Nanobody design against an OmpH family protein

An arginine stands on a helical face of the target, one turn from an aspartate, with nonpolar side chains to either side of this charged pair. What kind of binder suits such a surface? The target is an OmpH family outer membrane protein from an unclassified Oleiphilus, possibly just one domain of it, and the binder is a nanobody of 118 residues.

Target sequence: MKVLQYLALVFVLALTSVSANAEVKIGLIDMRAALFSSKAAQAYSDKMVADYKQQDLEVRAVSEAAQKLEMRLQNDAAIMSDSERAKLAADLEEKVQEFRYLKTKLDKALAEKRQEFLEQSRPNLDTVIQKLVEKESLDLILPREAALYAAPGMDYTSQIIEMLDALK

Starting nanobody: QVKLEESGGGLVQAGGSLRLSCAASGSISSIGYMGWFRQAPGKEREFVADIRLSYNLMYYADSVKGRFTIYRDNYKNTVYLQMNSLKPEDTAVYYCNALGADSYNHYWGQGTQVTVSS

Backbone model:
Amino acid sequence: MKVLQYLALVFVLALTSVSANAEVKIGLIDMRAALFSSKAAQAYSDKMVADYKQQDLEVRAVSEAAQKLEMRLQNDAAIMSDSERAKLAADLEEKVQEFRYLKTKLDKALAEKRQEFLEQSRPNLDTVIQKLVEKESLDLILPREAALYAAPGMDYTSQIIEMLDALK
Amino acid sequence: QVKLEESGGGLVQAGGSLRLSCAASGSISSIGYMGWFRQAPGKEREFVADIRLSYNLMYYADSVKGRFTIYRDNYKNTVYLQMNSLKPEDTAVYYCNALGADSYNHYWGQGTQVTVSS
């Protein structure tokens, strides 16, 4: 009786230890890094640099001009007449307002173009995610930033970049 | 008030590589642009590269494009300049520069020497 019960228990334990584990296969992807490391993002970035180079140079030039006027006022106020100080202060105010206008205009334009690029990229991102899930038999994808640690094989960001670049 | 600290300069043979680092501290949320200028002895300070932080757009001087790469570490408030295929003409003091996001103020580091021997 006891020997048979012991053999049955050992057999049950052996069966449970041999059971296949249906583990959840989880992938991590940094979607922003993947998209902005792709060839499409490089082409987008090159176009933004080319299209807005003049506006960017203008913002820098006005910024530098404003800083020079401010330094002049700070450094040389004691040797200026009241009329000289008033003129430089007016010139500085004009440059500061010009800087704010140009900077805001440029930032708005760049933000709109970035949003357009993200929207245009979404179908391709969805396609490569579906292909990755099928290829790697993933059950769940999480953003990379959700994990404090992950084993080396769990981050698929590089594979997403390659798959994005393989699309046309 | 923003403080910039450069590191990574040194002596290297022509064709070699160096990586410069610029760590920002202080009112770092006010920074919109970070980058590098350089000044060789007897010359005007010249633009090398910068990055528009909000848009991750990188601009390069023609003399360094293809050889130098600027990038940021979002976690350390640090911008790096990877300098490859260095030439004797790249010898200069390299200055980190930052421009305010909502202000016209430029901030400068103290500079780091890069010397490229032939």

Numbering runs sequentially along each chain, without an antibody scheme, so the charged pair is the target's Arg60 and Asp56. All substitutions are in the binder, and each mutant is built on, and compared with, the best design so far. Every structure and outcome here is a computed prediction, untested by experiment.

1. What happens when CDR2 exchanges one positive residue for another, in p.Arg52Lys? The calculation favors it, and it becomes the best design so far. Arg52 formed a salt bridge with the target's Asp56. Lysine keeps that bridge and also rests against the target's Asp56 and Leu110, so its slimmer, flexible chain may fit this partly nonpolar spot better. Elsewhere, the binder's framework Arg45 gains a salt bridge with the target's Glu64.

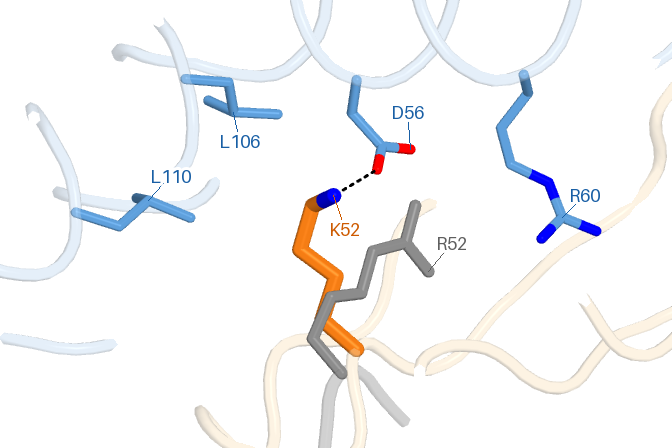
The p.Arg52Lys substitution near the target's Asp56, Arg60 and Leu110, with the old side chain gray, the new one orange and target residues blue. Dashes in these pictures mark polar contacts in a single prediction; the description keeps to bonds found in a majority of the models.

2. How does p.Tyr33Phe, which removes a hydroxyl from CDR1, fare? It is disfavored and is not kept. Tyr33 only grazes the target around Asp56, Arg60 and Lys103, yet with phenylalanine the binder cannot be placed reliably. The tyrosine did hydrogen-bond to the target's Asp56 in the starting design, so these charged surroundings may prefer a polar group.

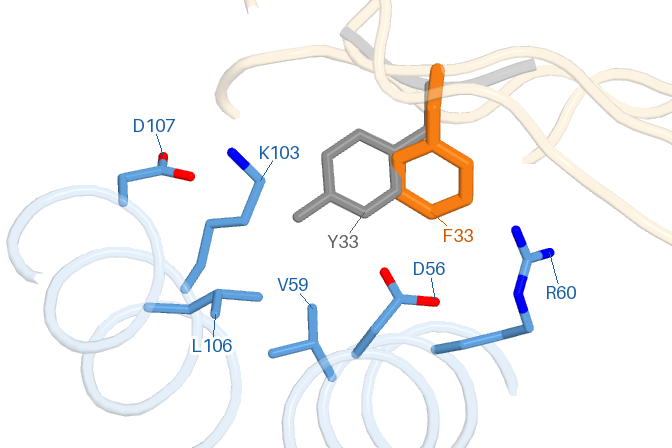
The p.Tyr33Phe substitution with the target's Asp56, Arg60 and Lys103.

3. What about p.Tyr104Lys in CDR3? The calculation disfavors this mutant, and tyrosine stays. Its ring lies across the target's Ala66, Glu70, Val96 and Phe99, while the lysine version has no dependable binding mode. Lysine could in principle pair with the glutamate, but a thin, charged chain probably covers this largely nonpolar patch poorly.

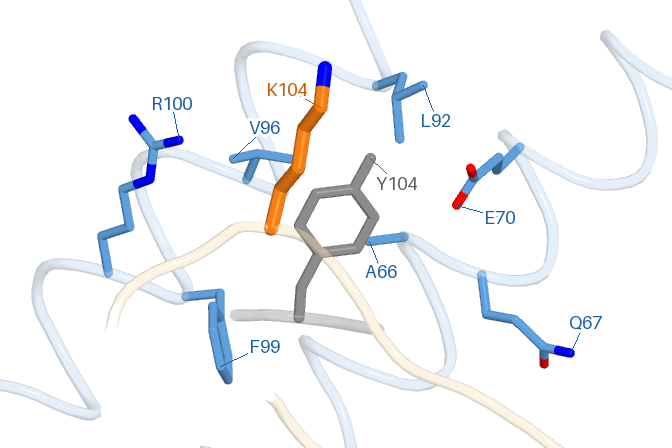
The p.Tyr104Lys substitution with the target's Ala66, Glu70, Val96 and Phe99.

4. Suppose that substitution comes with a charge reversal, as p.Asp50Lys + p.Tyr104Lys? The pair is strongly disfavored and dropped, its placement uncertain. The binder's Asp50, in CDR2, sits near the target's like-charged Asp56 but forms a salt bridge with Arg60. Since this mutant fares worse than p.Tyr104Lys alone, losing that bridge plausibly adds to the cost.

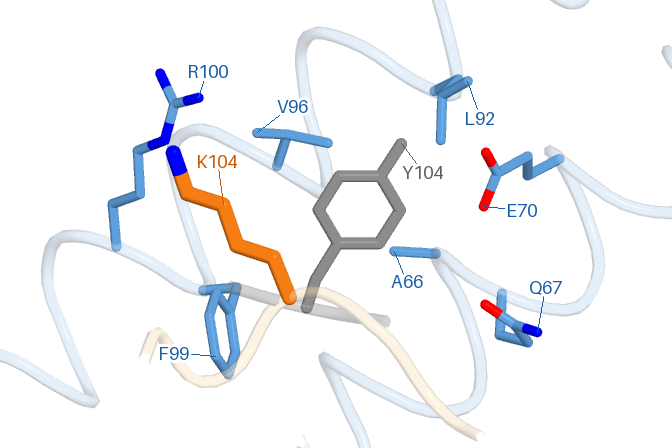
The p.Tyr104Lys substitution, with the mutant laid onto the earlier pose, by the target's Ala66, Glu70, Val96 and Phe99.

5. What does the calculation make of p.Leu99Arg in CDR3? It strongly favors the mutant, now the best design so far. Leucine rested against the target's Arg60 and Phe99, and arginine puts a positive charge beside Arg60, which would ordinarily be a liability. Elsewhere, the binder's Asp102 gains a salt bridge with the target's Lys103, and its Asp50 no longer crowds the target's Asp56, although bridges to the target's Glu64 and Lys53 disappear. These shifts may contribute, but do not clearly explain so large a gain.

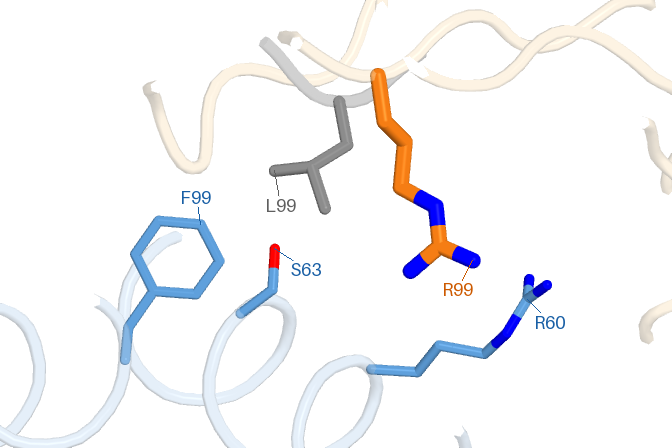
The p.Leu99Arg substitution with the target's Arg60, Ser63 and Phe99.

6. How do two smaller side chains do, in p.Tyr33Asp + p.Leu57Val? They are disfavored and left behind. Tyr33 hydrogen-bonded to the target's Asp56 and leaned on Arg60, whereas aspartate finds no lasting partner. In CDR2, Leu57 touched the target's Ser45, Met48 and Leu110, while valine meets Tyr44 and Met48. The binder's Lys52 also switches from the target's Asp107 to Asp56, close to the positive Arg60. Neither substitution can be singled out.

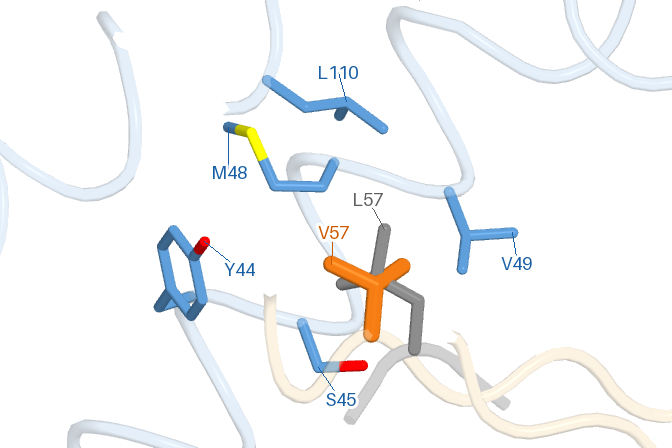
The p.Leu57Val substitution with the target's Tyr44, Ser45, Met48 and Leu110.

7. What if CDR2 becomes more aliphatic through p.Lys52Met + p.Tyr55Leu? The calculation strongly disfavors this, yielding no trustworthy complex, and both are discarded. Lys52 formed a salt bridge with the target's Asp107. Tyr55 hydrogen-bonded to that residue's backbone and lay along the target's Leu110, Ala111 and Arg114. Methionine and leucine side chains can make neither polar link, a likely reason for the loss.

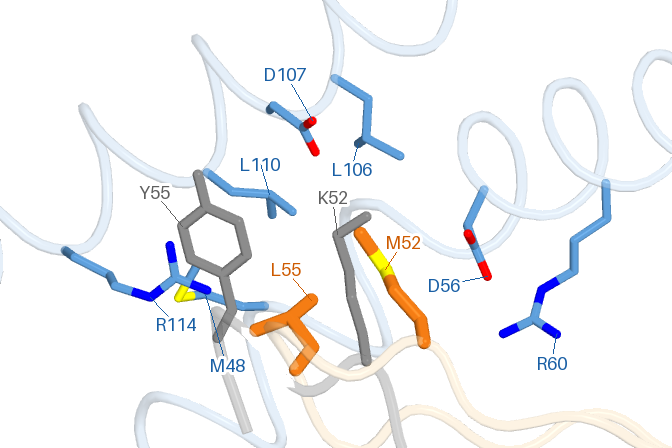
The p.Lys52Met + p.Tyr55Leu substitutions with the target's Asp107, Leu110 and Arg114.

8. What follows from p.Tyr59His + p.Ser103Ala? This mutant is strongly disfavored and not kept, and its position on the target is unresolved. Tyr59, in CDR2, covered the target's Val49 and Asp56, while Ser103, in CDR3, only brushed the target's Phe99. The smaller, more polar histidine ring is the likelier cause, though it is not tested alone.

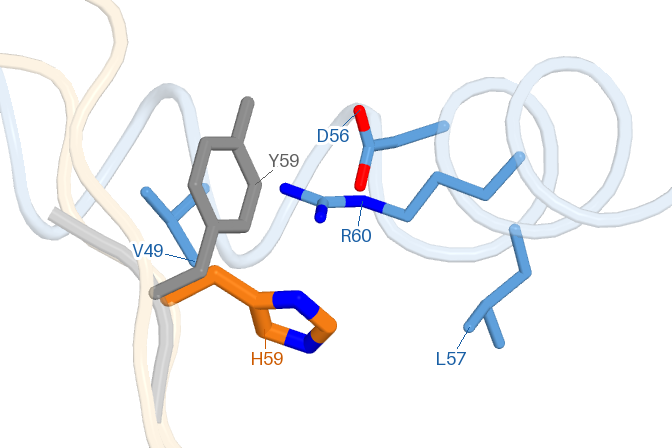
The p.Tyr59His substitution, with the mutant laid onto the earlier pose, by the target's Val49, Asp56 and Arg60.

9. How does a broader change to CDR2 fare, p.Asp50Asn + p.Lys52Arg + p.Tyr55Asn + p.Tyr59Phe? The calculation strongly disfavors it, so none is carried forward. No reliable arrangement emerges. Asparagine at 50 lacks the charge that paired with the target's Arg60, and at 55 it lacks the ring that covered the target's Leu110 and Ala111. The other substitutions alter residues touching the target's Asp107 and Val49, so the cost cannot be apportioned.

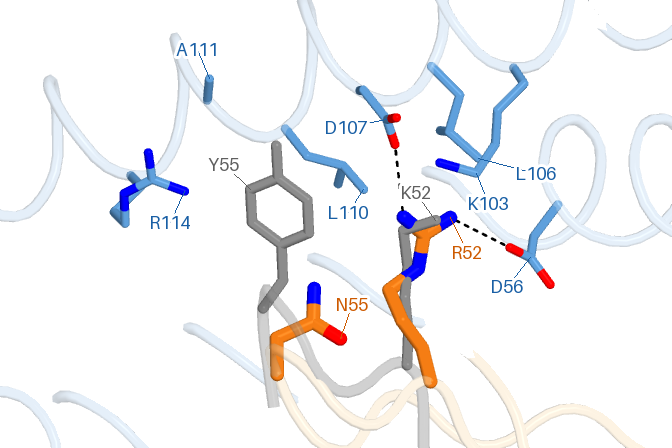
The p.Lys52Arg and p.Tyr55Asn substitutions with the target's Asp107, Leu110, Ala111 and Arg114.

10. And p.Tyr59His + p.Ser103Gln? It is strongly disfavored and set aside, again without a dependable placement. Alanine and glutamine at the binder's lightly engaged position 103 give the same result. That points toward the shared histidine, which may not replace tyrosine's contact with the target's Val49 and Asp56.

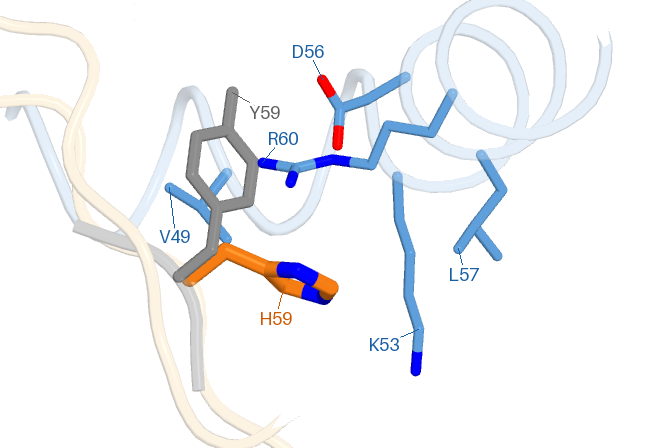
The p.Tyr59His substitution, with the mutant laid onto the earlier pose, by the target's Val49, Lys53 and Asp56.

11. Where does p.Asp50Gly + p.Tyr55Trp + p.Arg99Lys + p.Ser103Thr lead? The calculation disfavors the set, and it is dropped. Gly50 gives up the bridge to the target's Arg60, Lys99 makes no persistent contact, and Thr103 stays peripheral. Trp55 still covers the target's Asp107, Leu110 and Ala111, but tyrosine's hydrogen bond to the Asp107 backbone gives way to a backbone bond with the target's Tyr44. Several losses around the target's charged residues could account for the result.

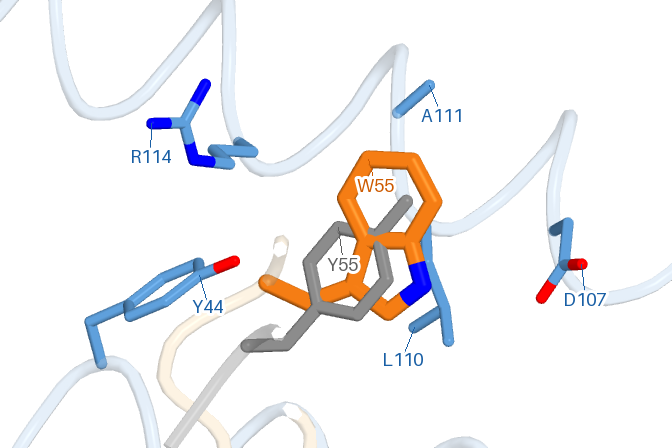
The p.Tyr55Trp substitution with the target's Tyr44, Asp107, Leu110 and Ala111.

12. What does p.Leu57Val do by itself? It is strongly disfavored, and leucine stays. Leu57 reaches the target's Ser45, Met48 and Leu110, whereas the valine mutant cannot be docked with confidence. Shorter reach may matter, but the same substitution did less harm alongside p.Tyr33Asp, so its effect appears to depend on the rest of the binder.

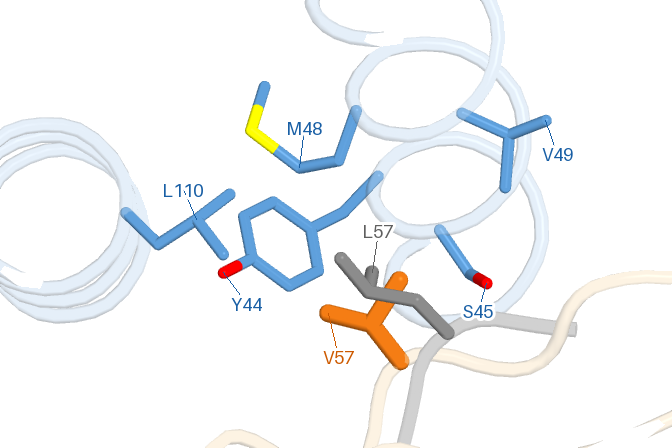
The p.Leu57Val substitution with the target's Ser45, Met48, Val49 and Leu110.

13. What if it is joined by a CDR3 substitution, as p.Leu57Val + p.Asn105Tyr? The calculation favors the pair, which becomes the best design so far. Val57 retains only the target's Met48, but Tyr105 lies against the target's Glu70, which asparagine scarcely reached. The binder's Tyr55 and Tyr104 gain backbone hydrogen bonds to the target's Tyr44 and Ser63, respectively. Tyr105 is the sole difference from the previous mutant, so it earns the credit in this setting, perhaps by steadying CDR3 with its broad ring.

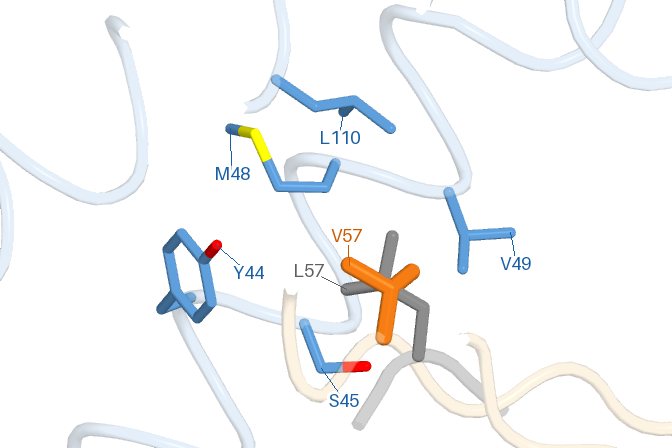
The p.Leu57Val substitution with the target's Tyr44, Ser45 and Met48.

14. How does p.Asp50Ile + p.Ser54Gly + p.Tyr59His + p.Tyr104Phe turn out? It is strongly disfavored and not kept. The binder adopts a different pose. Phe104 leaves tyrosine's site, including the hydrogen bond to the target's Glu70, for the target's Phe36, Met48 and Phe117. Ile50 and His59 land on the target's Ala33 and Thr157, and Gly54 lacks serine's backbone bond to the target's Arg114. Changing several anchors together probably undoes the original fit.

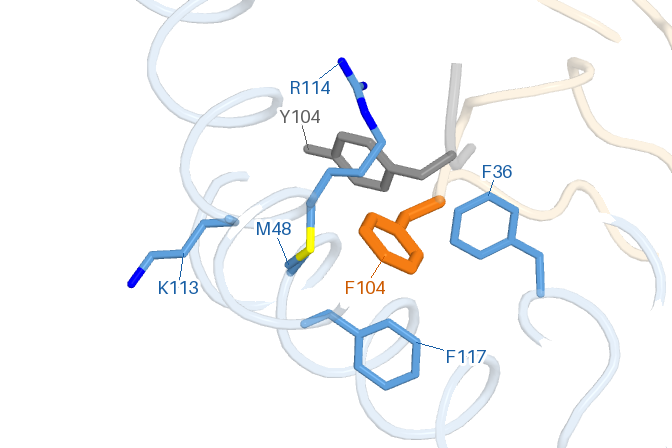
The p.Tyr104Phe substitution, with the old binder laid onto the new pose, by the target's Phe36, Met48, Arg114 and Phe117.

15. What happens with p.Tyr33Asp + p.Ser54Trp + p.Asp102Tyr + p.His106Gln, spread over all three loops? This mutant is favored and becomes the best design so far. Trp54 keeps the backbone hydrogen bond to the target's Arg114 and now lies against that residue, as aromatic rings often do with arginine. The binder's Tyr55 gains a hydrogen bond to the target's Asp107. On the other hand, Asp33 trades a hydrogen bond for like-charge proximity to the target's Asp56, Gln106 loses histidine's bond to the target's Ser63, and Tyr102 remains marginal. Tryptophan is a plausible source of the gain, but is not isolated.

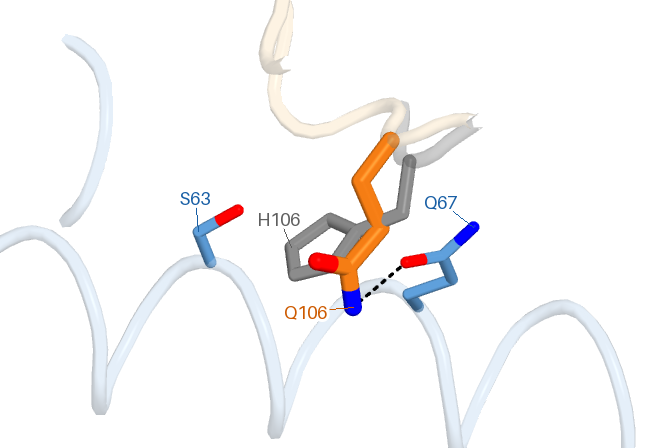
The p.His106Gln substitution with the target's Ser63 and Gln67.

16. What comes of p.Tyr59Met + p.Gln106Leu? The calculation disfavors it, and neither substitution is kept. Met59 preserves tyrosine's contacts with the target's Val49 and Lys53 but misses Asp56. Leu106 engages more than glutamine did, touching the target's Glu64 and making a backbone hydrogen bond to Gln67, while the binder's Tyr75 loses its bond to the target's Asp30. Replacing Tyr59 may again be costly, though the pair cannot be separated.

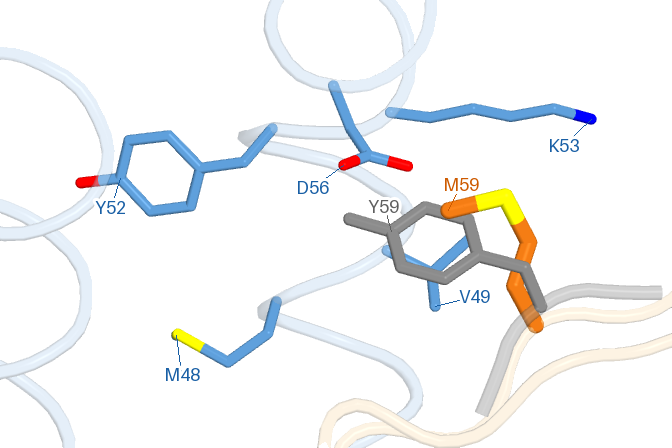
The p.Tyr59Met substitution with the target's Val49, Lys53 and Asp56.

The best design overall is mutant 15, strongly favored over the start and with a confidently predicted interface. It carries p.Tyr33Asp + p.Arg52Lys + p.Ser54Trp + p.Leu57Val + p.Leu99Arg + p.Asp102Tyr + p.Asn105Tyr + p.His106Gln.

Final nanobody: QVKLEESGGGLVQAGGSLRLSCAASGSISSIGDMGWFRQAPGKEREFVADIKLWYNVMYYADSVKGRFTIYRDNYKNTVYLQMNSLKPEDTAVYYCNARGAYSYYQYWGQGTQVTVSS

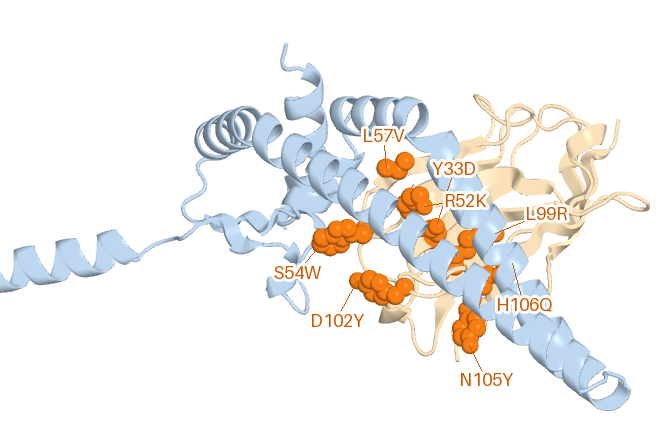
The final complex, with the target pale blue, the binder pale orange and side chains that differ from the start as orange spheres.

So what does this target want? At its charged center, the predictions favor complementary partners: the binder's Asp50 for the target's Arg60, and Lys52 for the target's Asp56 and Leu110. The binder's Arg99 is also favored, though its position beside the target's Arg60 offers no simple rule.

Around that center, the predictions favor aromatic side chains, often ones that can hydrogen-bond. In CDR2, Tyr55 covers the target's stretch from Asp107 to Arg114, Trp54 meets Arg114, and Tyr59 spans the target's Val49, Lys53 and Asp56. In CDR3, Tyr104 covers the target's Ala66, Val96 and Phe99, and both it and Tyr105 bond to the target's Glu70. Position 57 supplies a nonpolar contact with the target's Met48, with valine favored only in combinations that include Tyr105.

The predictions argue against phenylalanine at binder position 33 and lysine at 104. Every mutant that removes the negative charge at 50 or replaces tyrosine at 55 or 59 is also disfavored, although those substitutions always come with others.